User: What stands out on the anti-sigma factor antagonist from Amycolatopsis is a serine at the start of a helix, right behind an aspartate. I have a nanobody modelled against that spot. Both chains are numbered sequentially as shown.

Target: MATAETGFSLTVSDGARVVVTGELDLVTSPKLQEALAELVEAGTPAIEADLTGVTFFDSSALNVLLQTQKLVGEREVTLTISPSRQVRRVIDLTGVAEQFTLA

Starting nanobody: QVQLQESGGGLVQAGGSLRLSCAASGSTSIFEIMGWYRQAPGKQRELVAHSFLSGFTYYADSVKGRFTISRDNAKNTVYLQMNSLKPEDTAVYYCNALRFARDSDDEDYWGQGTQVTVSS

Co-folded model of the target and the binder:
Amino acid sequence: MATAETGFSLTVSDGARVVVTGELDLVTSPKLQEALAELVEAGTPAIEADLTGVTFFDSSALNVLLQTQKLVGEREVTLTISPSRQVRRVIDLTGVAEQFTLA
Amino acid sequence: QVQLQESGGGLVQAGGSLRLSCAASGSTSIFEIMGWYRQAPGKQRELVAHSFLSGFTYYADSVKGRFTISRDNAKNTVYLQMNSLKPEDTAVYYCNALRFARDSDDEDYWGQGTQVTVSS
Repeated sequence: MATAETGFSLTVSDGARVVVTGELDLVTSPKLQEALAELVEAGTPAIEADLTGVTFFDSSALNVLLQTQKLVGEREVTLTISPSRQVRRVIDLTGVAEQFTLA
Repeated sequence: QVQLQESGGGLVQAGGSLRLSCAASGSTSIFEIMGWYRQAPGKQRELVAHSFLSGFTYYADSVKGRFTISRDNAKNTVYLQMNSLKPEDTAVYYCNALRFARDSDDEDYWGQGTQVTVSS
């Protein structure tokens, strides 16, 4: 039986928390990049990326997180990432887990 | 079957340079990330550098400014230019290639390694 495809969703709450569900890939990762960059630009001191609903995560998405981490590291901004199993697996496979604060 | 073959290792004096190469064969696709790791005797394997298909590069702090990673997608090959080598860079260097898939297992391939020895 065919099912409806699960859609991508990104929401920003309380001016500090970005919640993503669905797939992060070359098409959707620019939306995450935009949301995180806007929070950094606004001077948000503690940014939360809730990626627990992410079902696919590739190199384009990892690139967004690494670039954001570099940006916040040059400021008094913290980024905390709550990974799904798939996000954590990619972070572990690429050997960059120590670059991030993982919840 | 995908196979990664490293070359370019050897013995070099401190302050010298080496260029490592790693060619992937048997692949029908371009890998999203190709990179280099190293392992010194008695130590854990550590990341040295990644080259992302997008052109983004990532380096371990211990090699920044001395090592340059690059790739040639037409040859399915990644390179590591190592300058200003130090005795502490002595290790076996391993090539790694990654591709992430929605509907199958991720691809995670490793070469057999090439020895780099830096004498003082």

What does it hold on to?

Model: That serine is the target's S59, behind D58. The binder's CDR1 residues E32 and I33 meet it. In CDR2, F52 and F56 lie along the helix carrying L62, N63 and L66, and Y58 reaches V96 and Q99. In CDR3, L98 touches T94, F100 sits against D58 and V90, R102 pairs with the acidic E23 and D25, and D106 pairs with R89. Nothing here has been measured in a lab: the structures are modelled, and each effect is called from a structure prediction model's score for the interface.

User: The first candidate combines F52L and F56T in CDR2 with R102G in CDR3. How does it fare?

Model: It is predicted to bind far worse than the starting design, which stays the best design so far. F52 covers the target's S59, L62 and L66, but L52 touches only N63. F56 packs against N63, L66 and Q67, while T56 keeps just a hydrogen bond to N63. G102 has no side chain to pair with E23 and D25. The likely reason is lost size and charge, though the three mutations can't be separated.

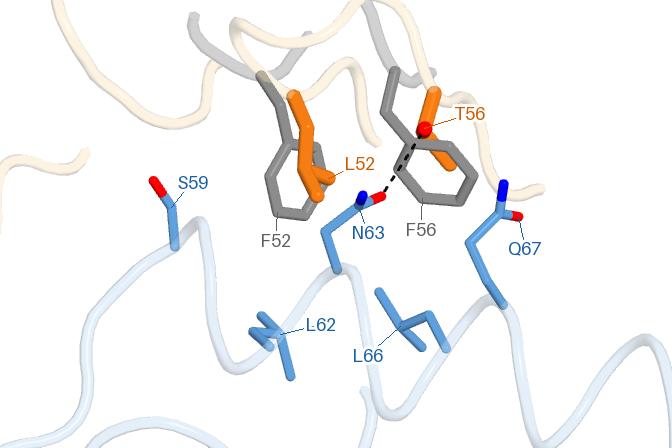
F52L and F56T near the target's S59, L62, N63, L66 and Q67, with old side chains gray, new ones orange and target residues blue. The close-ups each come from a single predicted structure, whose polar contacts are dashed; only those that persist from model to model count as bonds in the text.

User: What about F52W and F56P in CDR2, together with L98K in CDR3?

Model: Predicted affinity is much lower, so the starting design is kept. The model can't place any of the three new side chains with confidence, so there are no new contacts to read. What is at stake is the packing of F52 and F56 along the target's helix and of L98 on T94. Which mutation does the harm is unknown.

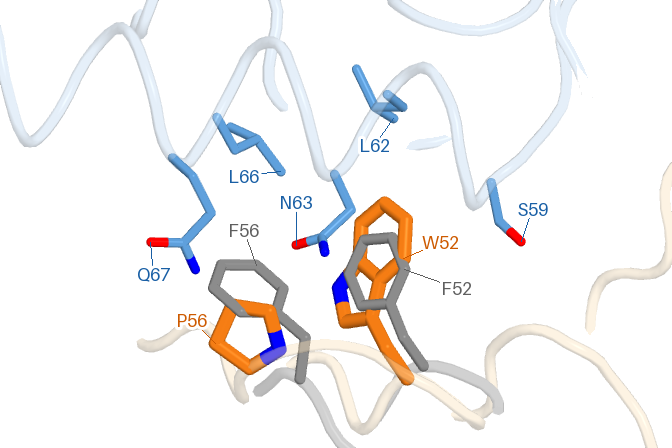
F52W and F56P beside the target's S59, L62, N63, L66 and Q67.

User: Next is a single mutation at the end of CDR2, Y58F, which removes one hydroxyl group.

Model: This candidate is superior by the score and becomes the best design so far. Y58 packs on the target's V96 and Q99 and hydrogen-bonds to Q99. F58 gives up that bond but keeps both packing contacts and adds L66, while the binder's F52 gains N63. A plausible reading is that a purely nonpolar ring suits the greasy L66 and V96 better.

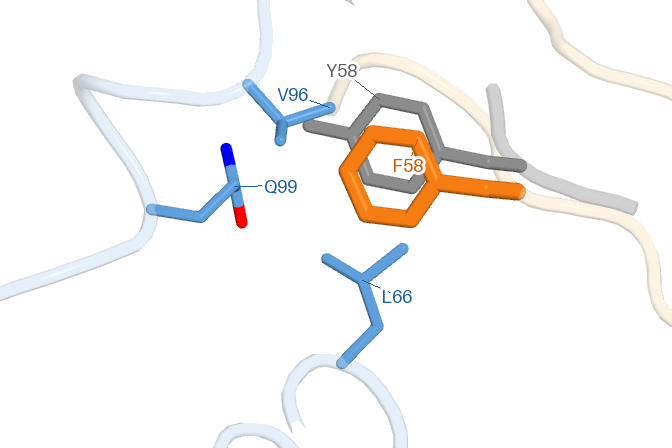
Y58F next to the target's L66, V96 and Q99.

User: Keeping F58, try F56L in CDR2 with L98H and R102Y in CDR3.

Model: By the score it is far inferior, and the F58 design stands. Again the new side chains have no reliable placement. The residues replaced are F56, which packs on N63, L66 and Q67; L98, which rests on T94; and R102, which forms salt bridges with the target's E23 and D25. The contacts can't say which loss matters most.

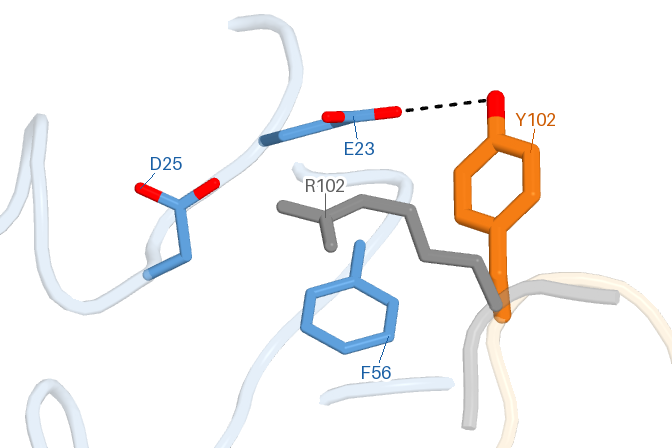
R102Y near the target's E23, D25 and F56.

User: Position 58 again: would F58H keep the benefit of a ring?

Model: No, F58H is predicted to bind far worse and isn't carried forward. H58 still packs on the target's L66 and Q99 but loses V96. Histidine is a ring too, but a more polar one, which probably fits poorly beside these nonpolar neighbors.

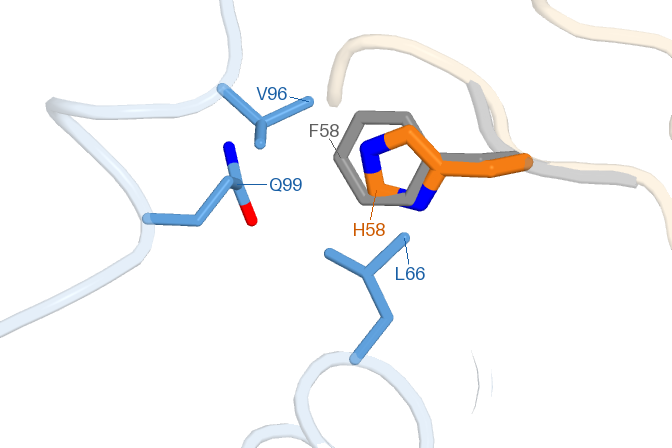
F58H beside the target's L66, V96 and Q99.

User: And F100Y in CDR3, which adds a hydroxyl to a phenylalanine?

Model: The prediction is much weaker binding, so F100 stays. F100 packs on the target's D58 and V90, whereas Y100 packs on S59 instead. The binder's E32 also loses its hydrogen bonds to S59. The added polar group may be unwelcome in this pocket.

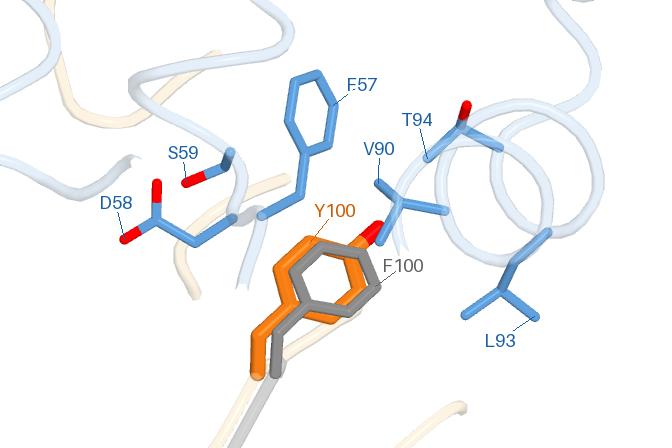
F100Y among the target's F57, D58, S59, V90, L93 and T94.

User: In CDR1, I33T swaps a greasy side chain for a more polar one of similar size.

Model: That candidate is far inferior by the score, and I33 is kept. I33 packs on the target's S59, while T33 only grazes it, and the binder's F52 lets go of S59 as well. Losing nonpolar surface is the probable cause.

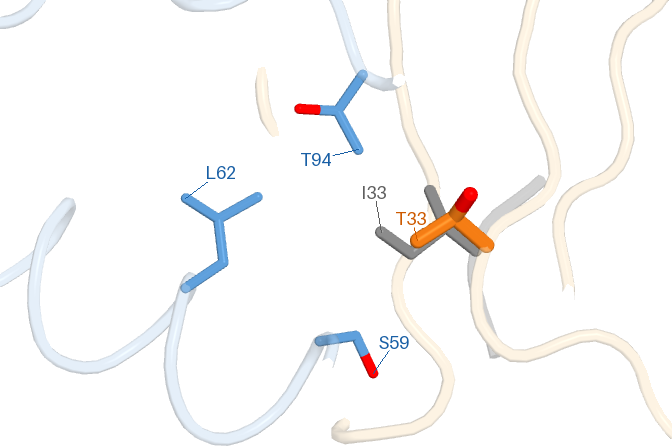
I33T near the target's S59, L62 and T94.

User: Now L98Q, at the start of CDR3.

Model: Predicted affinity is lower, and the best design so far is unchanged. On contacts alone this looks like a fair trade: Q98 still packs on the target's T94 and adds a hydrogen bond to the backbone of L93, while F100 gains packing on L93 and T94. Against that, the binder's Y37 loses its hydrogen bond to the L93 backbone. Perhaps a polar amide simply replaces leucine poorly here.

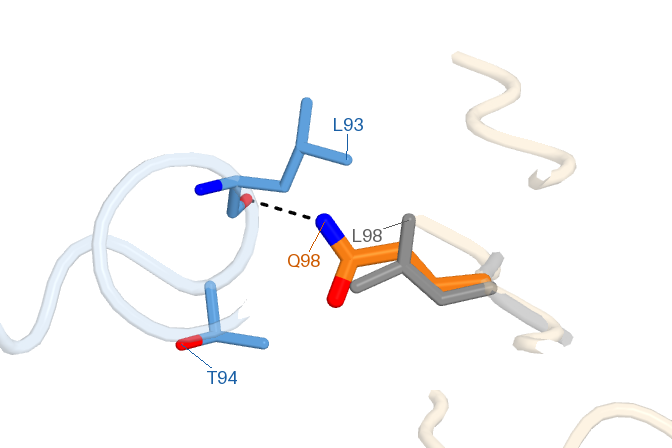
L98Q beside the target's L93 and T94.

User: A triple candidate: S54D in CDR2, with A101R and D105P in CDR3.

Model: It is predicted to bind better and becomes the best design so far, with all three mutations carried forward. The visible change is at position 54: S54 only skims the target's N63, while D54 hydrogen-bonds to it. Residue 101 merely brushes the target's F56 before and after, and residue 105 has no steady contact either way. The new bond may help, but the trio was tested together, so the credit can't be assigned.

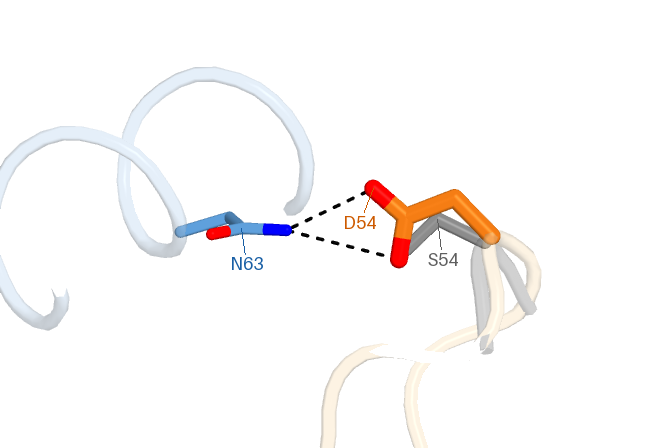
S54D facing the target's N63.

User: Does a bigger aromatic help in CDR2, as in F56W?

Model: It is inferior by the score, so F56 remains. F56 packs on the target's N63, L66 and Q67, but W56 holds only L66, and the binder's L98 loses T94. Tryptophan is probably too bulky to settle as phenylalanine does.

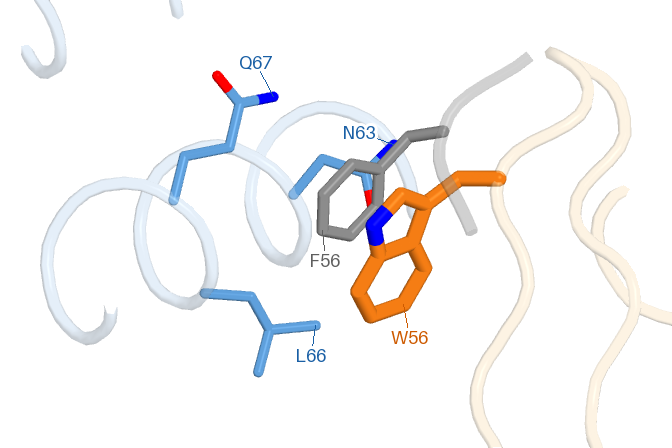
F56W near the target's N63, L66 and Q67.

User: Then F58I in CDR2 with R102F and D108V in CDR3, which makes all three positions nonpolar.

Model: Much weaker binding is predicted, and none of the three is kept. There are gains: V108 packs on the target's L93, which D108 only grazes, and L98 reaches L93 too. But I58 keeps L66 while losing V96 and Q99, and F102 still packs on E23 and F56 without the salt bridges to E23 and D25. The binder's E32 also loses its hydrogen bonds to S59, and F52 loses N63. Giving up the charge pairing is a likely cost, though its share is unknown.

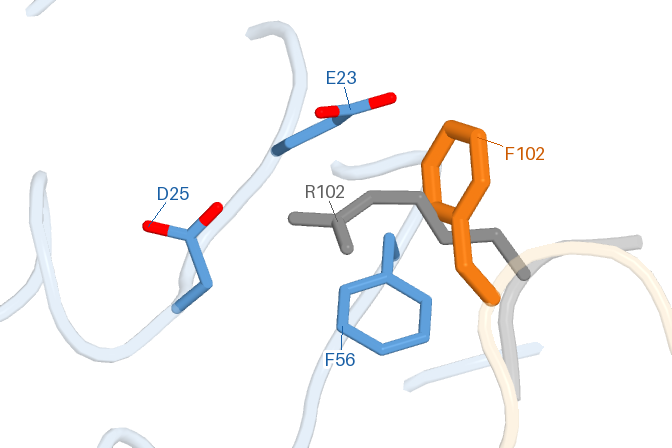
R102F near the target's E23, D25 and F56.

User: F52L has only appeared in a group. What does it do alone?

Model: Alone, it is predicted to bind far worse, so F52 stays. F52 now packs on the target's S59, L62, N63 and L66; L52 keeps S59 and N63 only, and the binder's F100 loses S59. Leucine is smaller and lacks the flat ring, so it probably covers too little of the helix.

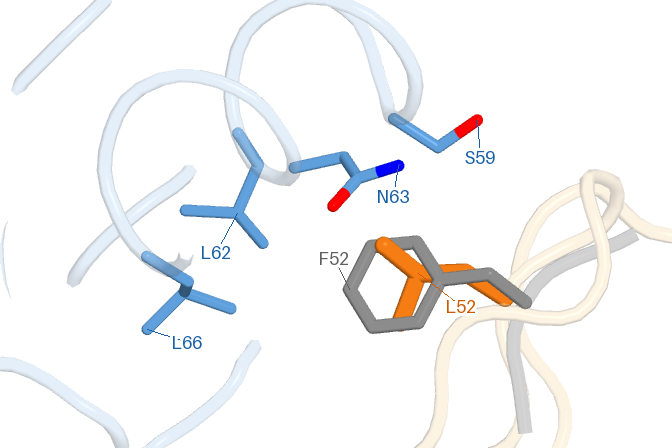
F52L beside the target's S59, L62, N63 and L66.

User: Next, three polar replacements: F58Q in CDR2, with F100E and R102Y in CDR3.

Model: This candidate is far inferior by the score and is set aside. None of the new side chains is confidently placed. The old ones have clear roles: F58 packs on the target's L66, V96 and Q99, F100 on D58, S59 and V90, and R102 pairs with E23 and D25. A negative charge beside the target's D58 is an unpromising swap, but the effects can't be untangled.

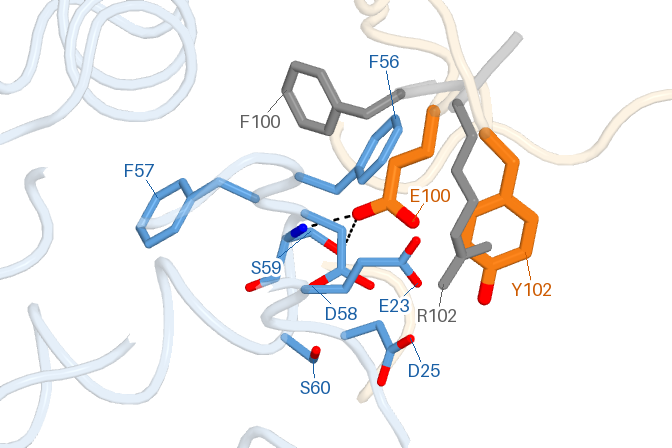
F100E and R102Y near the target's E23, D25, F56, F57, D58, S59 and S60.

User: What if F100 shrinks to a serine, F100S?

Model: Predicted affinity drops sharply, and F100 is retained. In place of packing on D58, S59 and V90, S100 only skims the target's F56 and F57. The binder's E32 loses its contacts with D58 and its hydrogen bonds to S59, while D106 gains packing on L93. A small polar side chain most likely leaves the pocket poorly filled.

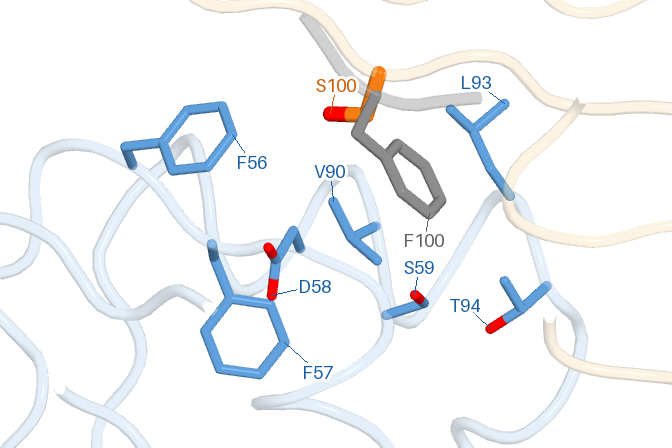
F100S near the target's F56, F57, D58, S59, V90, L93 and T94.

User: And R102Y in CDR3, this time with nothing else changed?

Model: It is predicted to bind worse, so R102 stays. Y102 still packs on the target's E23 and F56 and hydrogen-bonds to E23, but both salt bridges, to E23 and D25, are gone. Two acidic residues probably favor a positive charge over a neutral ring.

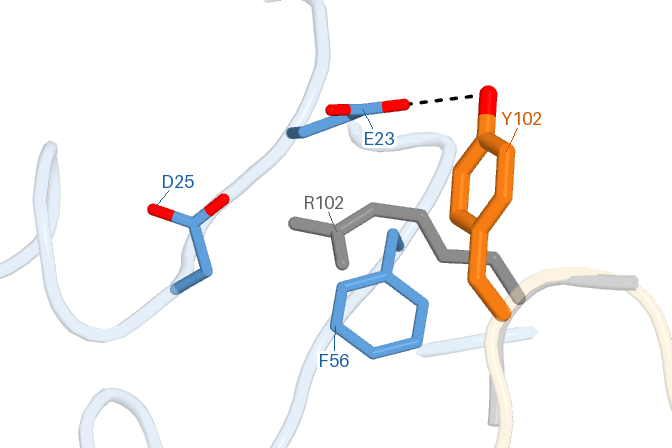
R102Y beside the target's E23, D25 and F56.

User: Back to CDR2 for F58S.

Model: The candidate is inferior by the score, and F58 is kept. Where F58 packs on the target's L66, V96 and Q99, S58 only grazes L66 and Q99. Serine is probably too small and too polar to cover this patch.

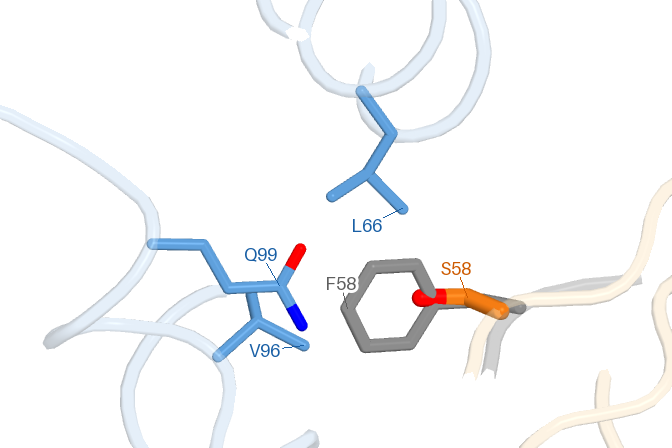
F58S near the target's L66, V96 and Q99.

User: Now E32D in CDR1, with R99L and R101F in CDR3.

Model: The score barely moves, so the best design so far stays as it is. That is notable, because E32 hydrogen-bonds to the target's S59 while sitting near the like-charged D58, and the shorter D32 only brushes S59. L98 also loses T94, and F100 loses S59. Residue 99 has no steady contact before or after, and residue 101 just skims the target's F56. The bonds from E32 may matter little, unless another mutation offsets their loss.

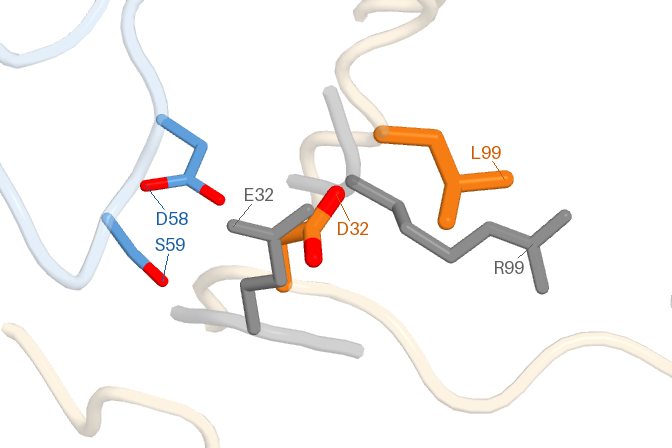
E32D and R99L near the target's D58 and S59.

User: E32D again, now with S29N in CDR1 and L53I in CDR2?

Model: This one is superior by the score, and all three mutations enter the best design so far. The contacts don't clearly explain it. D32 again loses the hydrogen bonds to the target's S59, I53 only grazes S59 where L53 has no steady contact, and residue 29 has none before or after. Elsewhere L98 gains L93, while F52 gives up L66. No single mutation can be credited.

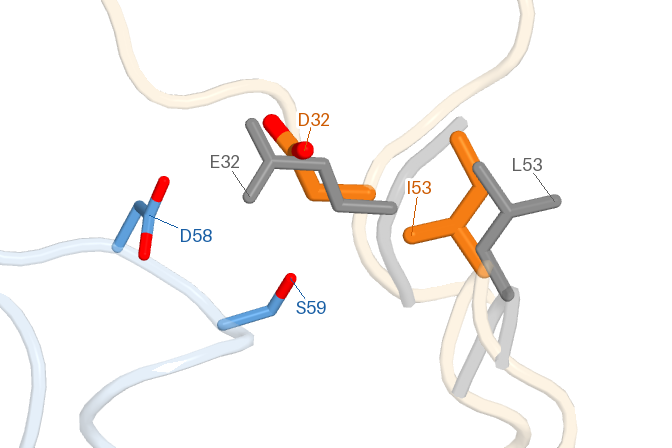
E32D and L53I near the target's D58 and S59.

User: With those changes in place, does F100Y look any different?

Model: It is still predicted to bind far worse, and F100 is kept. This time the contacts are no guide: phenylalanine and tyrosine both pack on the target's F56, D58, S59 and V90. The extra hydroxyl remains the simplest suspect, since it is the only chemical difference.

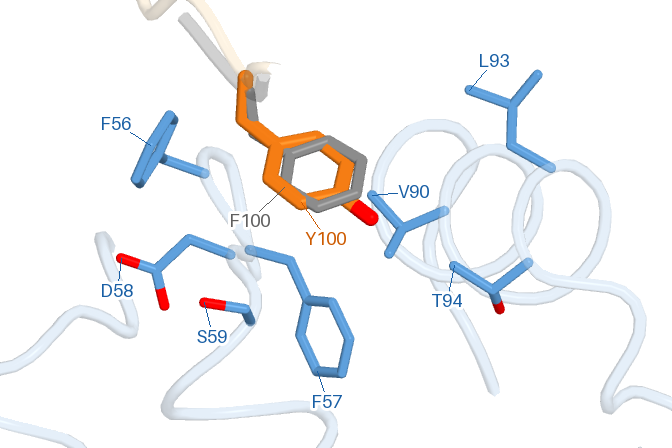
F100Y among the target's F56, F57, D58, S59, V90, L93 and T94.

User: Which design comes out on top?

Model: The one carrying S29N, E32D, L53I, S54D, Y58F, A101R and D105P. It is predicted to bind far better than the starting nanobody.

Final nanobody: QVQLQESGGGLVQAGGSLRLSCAASGSTNIFDIMGWYRQAPGKQRELVAHSFIDGFTFYADSVKGRFTISRDNAKNTVYLQMNSLKPEDTAVYYCNALRFRRDSPDEDYWGQGTQVTVSS

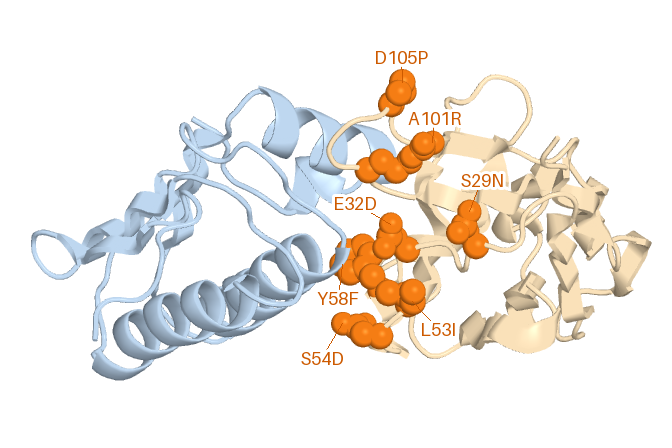
The whole final complex, with the target pale blue, the binder pale orange and the side chains that differ from the start shown as orange spheres.

User: So what does this target want from a binder?

Model: The predictions favor a nonpolar, largely aromatic core with charge at its edge. Phenylalanine is the best choice tried at binder positions 52, 56, 58 and 100. At 52, leucine alone is much worse; at 56, tryptophan alone is worse. At 58, which faces the target's L66, V96 and Q99, tyrosine, histidine and serine all score lower. At 100, near D58, S59 and V90, even tyrosine fails twice, so avoid adding polarity there.

Position 33 favors isoleucine over threonine against S59, and 98 favors leucine over glutamine near L93 and T94. Position 102 favors arginine, which pairs with the target's E23 and D25; tyrosine alone does worse.

Some lessons stay tentative. Aspartate at 54 gains a hydrogen bond to N63, and aspartate at 32 is tolerated despite losing bonds to S59, but both were only tested in groups. The binder's Y37 and H50, which hydrogen-bond to the target's backbone, and D106, which pairs with R89, were never varied. Keeping them is sensible, but how much they matter is untested. Extra contacts alone are a poor guide too: L98Q gains several and still scores worse.